Q: The target's chain begins with a methionine, whose flexible, greasy side chain lies in the binding site. The protein is a bacterial 4a-hydroxytetrahydrobiopterin dehydratase, and the binder is a nanobody, numbered straight along its chain.

The target: MWKEEDNRLKRTFKFNDFQEAFAFMTRVAFLAESHNHHPNWSNVYNTVIIELTTHDTGNLITEKDRKLAAAIDAI

The starting nanobody: EVQLQASGGGFVQPGGSLRLSCAASGATSNVYEMGWFRQAPGKEREFVSAIVEVLGVEHYYADSVKGRFTISRDNSKNTVYLQMNSLRAEDTATYYCAWEGIGYTKPNYTYWGQGTQVTVSS

The two are predicted to dock like this:
Amino acid sequence: MWKEEDNRLKRTFKFNDFQEAFAFMTRVAFLAESHNHHPNWSNVYNTVIIELTTHDTGNLITEKDRKLAAAIDAI
Amino acid sequence: EVQLQASGGGFVQPGGSLRLSCAASGATSNVYEMGWFRQAPGKEREFVSAIVEVLGVEHYYADSVKGRFTISRDNSKNTVYLQMNSLRAEDTATYYCAWEGIGYTKPNYTYWGQGTQVTVSS
């Protein structure tokens, strides 16, 4: 689930291997572009960490973050 | 399949302490996140705390319990504890533990245990 910490939404995803993690990241990239809202994220092997915040507001959580988080949950 | 057993609930006076346990059994090799939730009668279930063990150990707490509750995991990684200190009447609820499975992207955790009742009253 998405957790609130330091004015950001954060979720960690773990997959069976790198191929599944990268495919997931590719889907997230298309969603982010369609929302015109992009995550701060990282990937190590089968693990993807996604952080969402809105930079224009001084790095606060906004509805853009919540909408993108919900779209990611629907993948 | 994973089975979760929450225990350690009970009756306690305000200011008291309780320690909840969540024991996991079955196919536990893919555990990376376990959490605690609670639900009071007539209210929505709410997040309490979680441990995430992927690139290190991260601990998360709801604002309402920060500084009073501590989540921890034993050396076997199959049991998670919630140490609850400075308990208040508003902490009265059924407490549930939950586990997130590999490849899961949905908003709710994959596996849920039976609840354990915590009652804080004079």

What kind of evidence do we have?

A: None of these binders has been made or tested, so all structures and binding effects are predictions. In the starting model, the nanobody's framework and CDR3 surround the target's M1, while CDR3 also runs along the target's strand from R11 to K14.

Q: Is binding predicted to be lost with E58G/I102F/G103P?

A: Yes, it declines sharply, and no reliable pose emerges. In the starting design, CDR2's E58 forms a salt bridge with the target's K10. In CDR3, I102 rests against the target's K14, F15 and N16, and G103 makes a backbone hydrogen bond with K14. Glycine removes the charge, phenylalanine adds bulk and proline restricts the backbone, so any of them could be responsible.

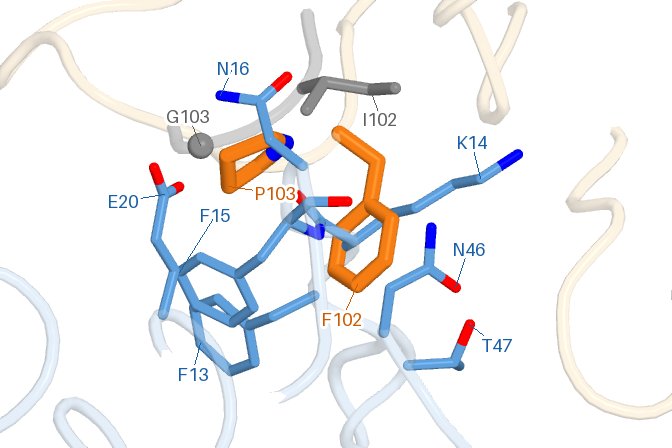
I102F and G103P laid onto the earlier pose near the target's K14, F15 and N16, with old side chains gray, new ones orange and target residues blue. Dashes in these pictures mark polar contacts in a single prediction; a bond that most other predictions lack is treated as absent in the text.

Q: Would Y32F/K106R help or hurt the modelled interaction?

A: Hurt. CDR1's Y32 lies against the target's K14, and the backbone of CDR3's K106 hydrogen-bonds to the target's R11. Both replacements are conservative, yet the mutant has no dependable pose, and the contacts don't explain why.

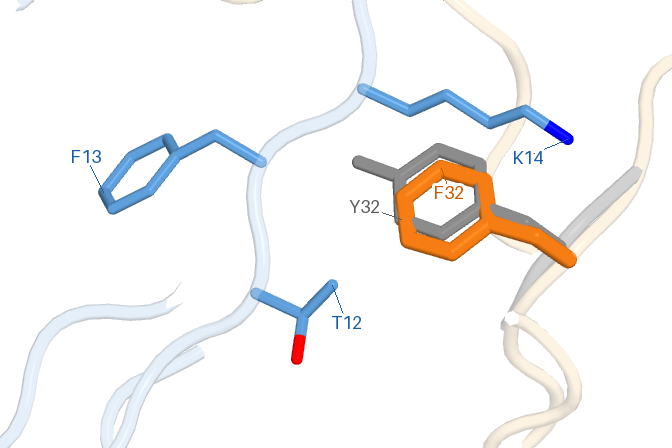
Y32F beside the target's T12, F13 and K14.

Q: Say what T105G/Y109F is expected to do to the interaction.

A: It tightens it, making this the best design so far. Surprisingly, both CDR3 positions give up contacts. T105 loses its backbone hydrogen bond to the target's R11 and its packing on F13, F15 and F24, while position 109 leaves the target's M1. Elsewhere, the binder's E33 and V52 gain packing on the target's K3, and its F47 on the target's E4. A more flexible loop may let the nanobody settle differently.

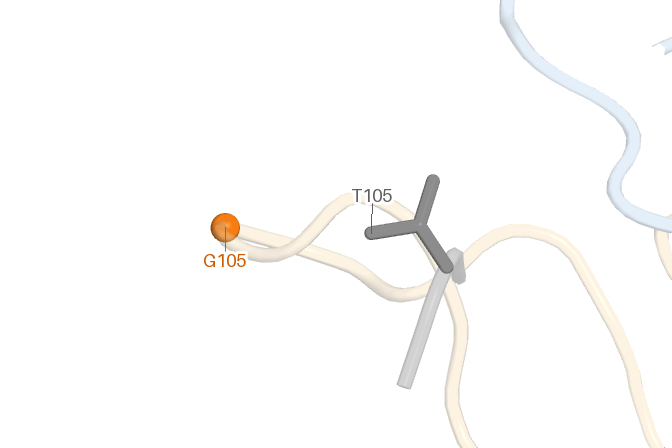
T105G, with the old binder laid onto the new pose and no target residue near enough to draw.

Q: Is predicted binding worse or better with Y32L/A50I/T110D?

A: Much worse, with no credible pose. In the best design so far, Y32 hydrogen-bonds to the backbone of the target's T12 and covers T12 through K14, which leucine is poorly equipped to copy. Isoleucine may crowd the spot where CDR2's A50 meets the target's K3, and aspartate brings a charge where CDR3's T110 touches the target's greasy M1.

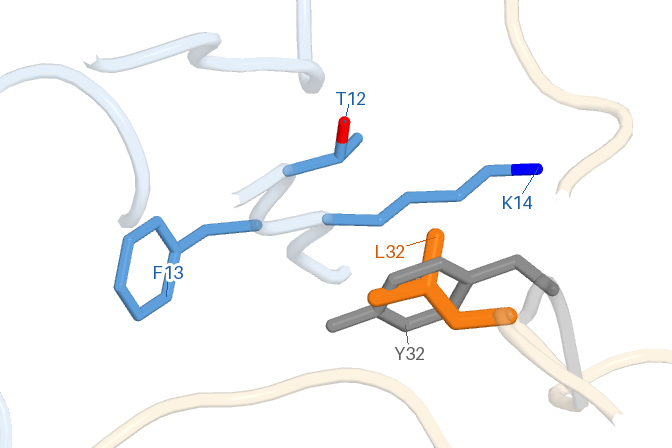
Y32L next to the target's T12, F13 and K14.

Q: Does Y32S/A98W/I102Q make this a weaker binder in the models?

A: Yes, weaker. The small S32 loses the tyrosine's hold on the target's strand, and Q102 keeps the target's K14 but loses F15. In CDR3, W98 touches the target's M1 as alanine does, and the binder's W112 joins it. However, the binder's E33 and V52 shed packing contacts, so extra bulk around the methionine apparently cannot make up for the losses.

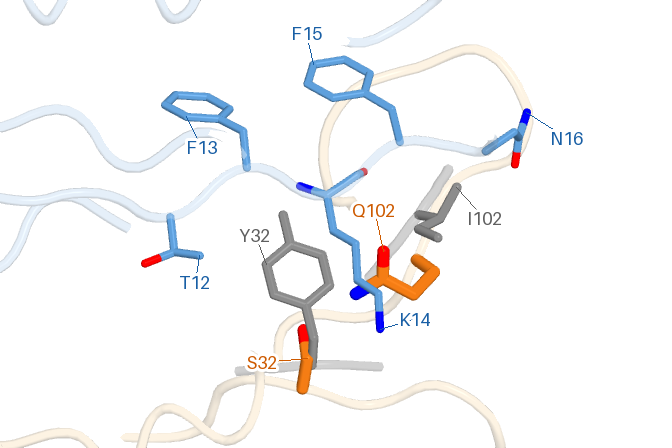
I102Q and Y32S along the target's T12 to N16.

Q: Is the M34T/Y104G mutant expected to bind worse?

A: No, about equally, and it isn't carried forward. CDR1's position 34 only grazes the target's M1 with either side chain, and CDR3's position 104 has no lasting contact before or after. Neither seems to bear much load here.

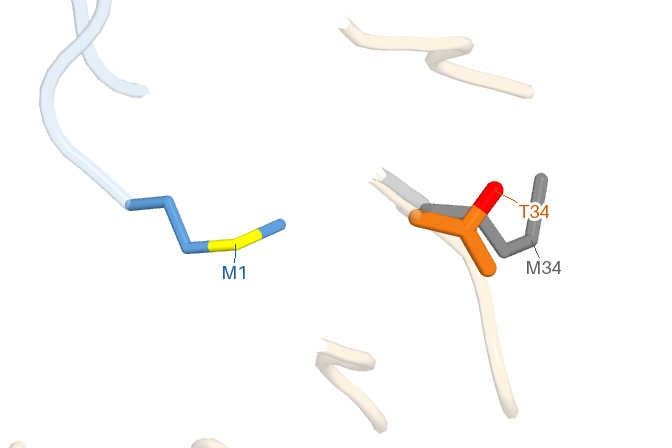
M34T near the target's M1.

Q: Does the prediction show binding lost with V54Y/E100F?

A: Yes, it drops steeply, leaving no trustworthy pose. CDR2's V54 fits against the target's T12, K14 and T47, where tyrosine may be too large. CDR3's E100 hydrogen-bonds to the backbone of the target's M1 and forms a salt bridge with R11. A phenylalanine side chain can do neither.

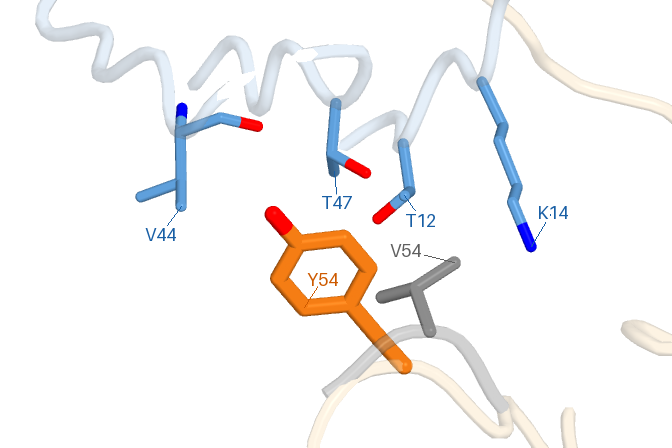
V54Y laid onto the earlier pose among the target's T12, K14, V44 and T47.

Q: Would Y32F/F109E be expected to help or hurt?

A: Help, and it becomes the best design so far. F32 gives up the hydrogen bond to the target's T12 but still leans on T12 and K14. Position 109 has no persistent contact either way, yet its neighbor N108 gains hydrogen bonds to the target's backbone at T12 and K14. Y32F also appears in an earlier, weaker mutant, so its effect may depend on the surrounding sequence.

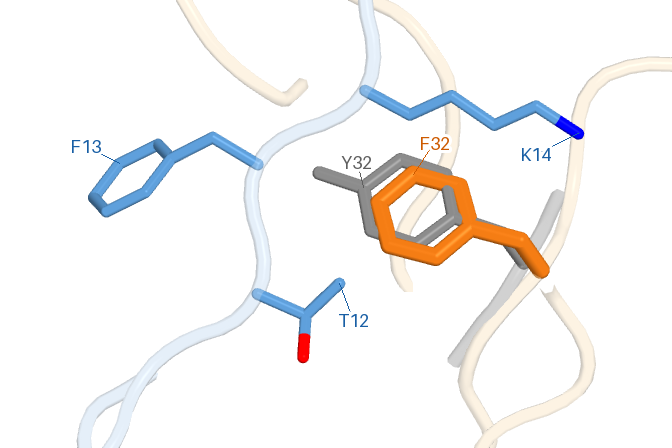
Y32F against the target's T12, F13 and K14.

Q: Say what G101R/Y104G does to the modelled interaction.

A: It loosens it greatly. Neither CDR3 position starts with a stable contact. R101 finds none, and G104 merely brushes the target's K14 and N16. The binder's L55 gains the target's T47, but F32 comes off the target's strand and E33 stops packing on K3. Since Y104G is tolerated alongside M34T, suspicion falls on arginine distorting the loop, though that change isn't isolated.

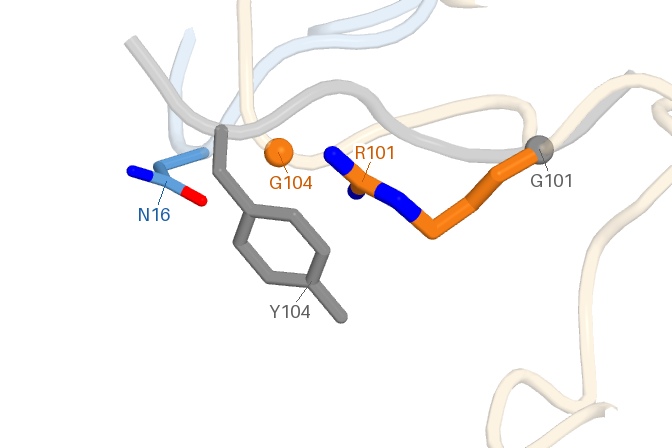
Y104G and G101R near the target's N16, with the old binder laid onto the new pose.

Q: Is computed binding worse or better with V54D/E100F?

A: Far worse, and the pose is unresolved. Aspartate puts a charge where V54 nestles against the target's T47, and phenylalanine again removes E100's polar links to the target's M1 and R11.

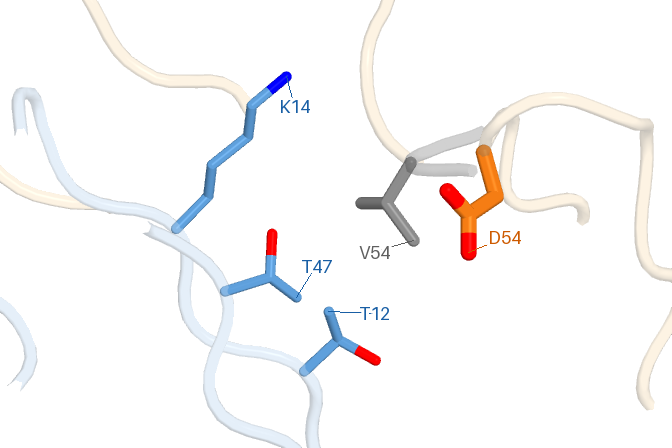
V54D laid onto the earlier pose by the target's T12, K14 and T47.

Q: Does E100W/P107Q make this a weaker predicted binder?

A: Yes, much weaker, with no convincing pose. Tryptophan cannot pair with the charge of the target's R11. CDR3's P107 sits against the target's F13, F15 and F24, an aromatic patch that probably suits a compact, nonpolar ring better than a flexible, polar glutamine.

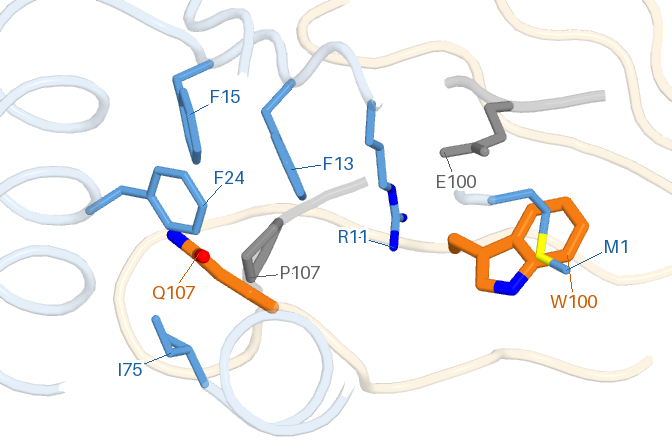
P107Q and E100W with the target's M1, R11, F13, F15, F24 and I75.

Q: Is the V52E/E100K mutant going to bind worse, by prediction?

A: Yes, far worse, and it finds no clear pose. CDR2's V52 lies against the target's K3 and T12, where glutamate may be too long and polar. K100 puts a positive charge opposite the target's R11, likely turning attraction into repulsion.

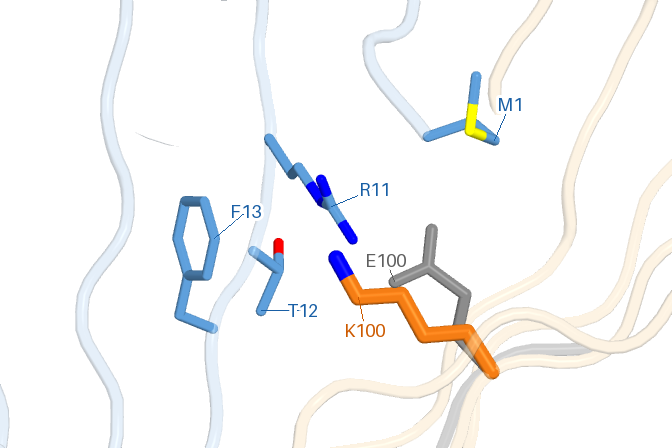
E100K laid onto the earlier pose near the target's M1 and R11.

Q: Is modelled binding lost with E100I/I102N?

A: Yes, it falls a long way. I100 loses the salt bridge and hydrogen bond and scarcely reaches the target's M1. N102 only skims the target's K14 to N16, where isoleucine rests on K14 and F15. The binder's P107 also leaves the target's F15 and F24, and its N108 loses the bond to T12, suggesting that CDR3 loosens more widely.

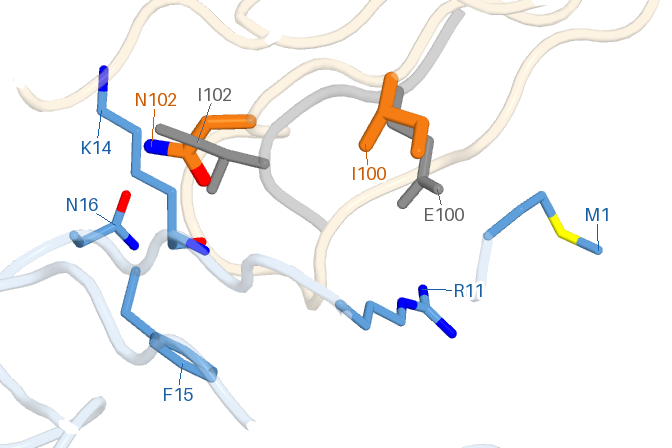
I102N and E100I with the target's M1, R11, K14, F15 and N16.

Q: Would F32M/E100G/P107Q help or hurt predicted binding?

A: Hurt, badly, with no pose to rely on. Methionine replaces the flat ring lying on the target's T12 and K14, glycine has no side chain to reach R11, and glutamine again takes proline's place at the aromatic patch. Their separate effects can't be untangled.

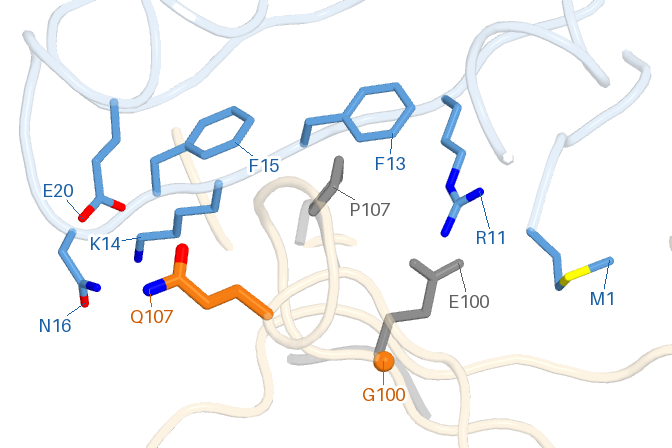
P107Q and E100G laid onto the earlier pose, with target residues including M1, R11, F13 and F15.

Q: Say what V52I/E100K does to the computed interaction.

A: It loosens it severely, and the pose is again uncertain. Isoleucine is a mild change for the valine touching the target's K3 and T12, so the charge reversal facing R11 is the likelier cause.

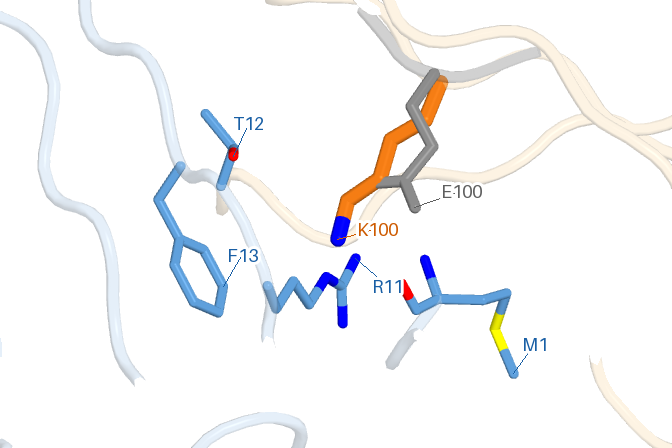
E100K laid onto the earlier pose beside the target's M1, R11, T12 and F13.

Q: Is expected binding worse or better with V57T/K106R/N108G?

A: Better, so this is now the best design so far. CDR2's position 57 stays clear of the target, while R106 makes glancing contact with the target's F15 and I75, unlike the lysine. G108 gives up asparagine's packing on the target's F13 and its bonds to T12 and K14, and just brushes R11.

In exchange, the binder's G103 and G105 gain backbone hydrogen bonds to the target's K14 and E20 respectively, and P107 trades the target's F15 for I75. The new glycine may let the loop reseat, but no single replacement can take the credit.

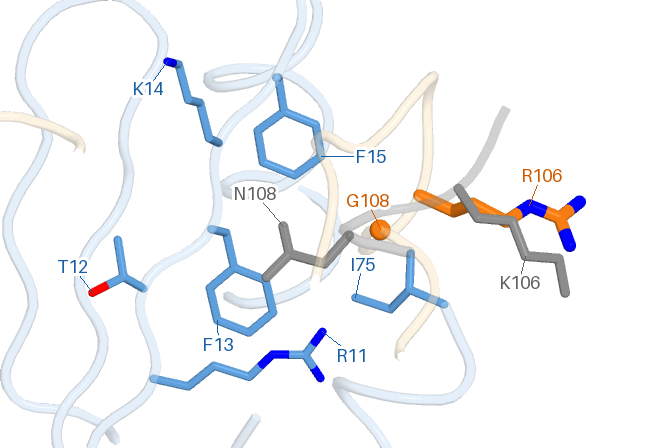
N108G and K106R with the target's R11 to F15 and I75.

Q: Does F32K/T110W make this a weaker binder in the predictions?

A: Yes, much weaker. K32 still packs on the target's F13 and K14 and now hydrogen-bonds to the T12 backbone, while W110 touches the target's M1 as threonine does. The binder's L55 shifts from the target's V44 to T47, and its R106 comes close to the target's R27. That like-charge pairing may hurt, as may lysine beside K14, but the contacts only partly explain the drop.

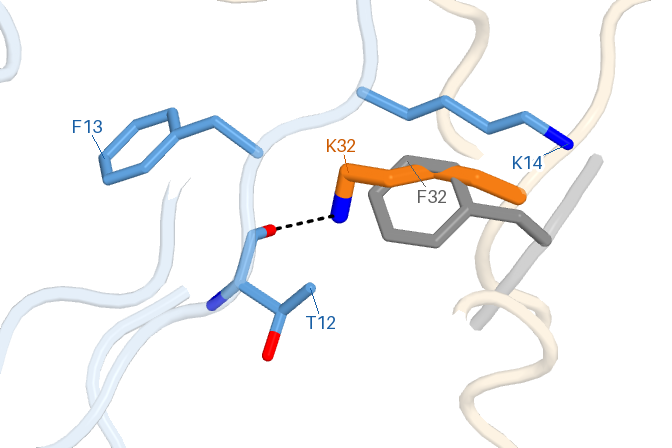
F32K alongside the target's T12, F13 and K14.

Q: Which design comes out best overall?

A: The one carrying Y32F/V57T/T105G/K106R/N108G/Y109E. It is predicted to bind far better than the start, with moderate confidence in its modelled interface.

Its sequence: EVQLQASGGGFVQPGGSLRLSCAASGATSNVFEMGWFRQAPGKEREFVSAIVEVLGTEHYYADSVKGRFTISRDNSKNTVYLQMNSLRAEDTATYYCAWEGIGYGRPGETYWGQGTQVTVSS

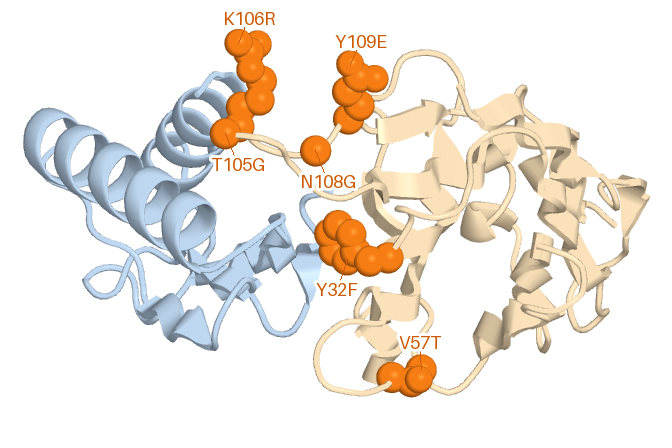
The final complex, with the target pale blue, the binder pale orange and side chains that differ from the start as orange spheres.

Q: What does this target want from a binder?

A: The predictions favor glutamate at binder position 100, linking the target's M1 backbone and R11. Every mutant replacing it fares far worse, although each carries other replacements too. The binder's F37, A98 and T110 enclose the methionine, while E33 pairs with the target's K3 and framework K66 with its E5 and D6.

Along the target's T12 to K14, the models favor an aromatic ring at binder position 32 and branched nonpolar side chains at 52, 54 and 102. P107 covers the target's F13, F24 and I75. Glycines at 103 and 105 supply backbone hydrogen bonds, and the best design also keeps glycine at 101 and gains one at 108.

The predictions argue against positive charge facing the target's R11, polar replacements at binder positions 102 and 107, and added bulk around the target's M1. Since most replacements are never isolated, these preferences remain inferences.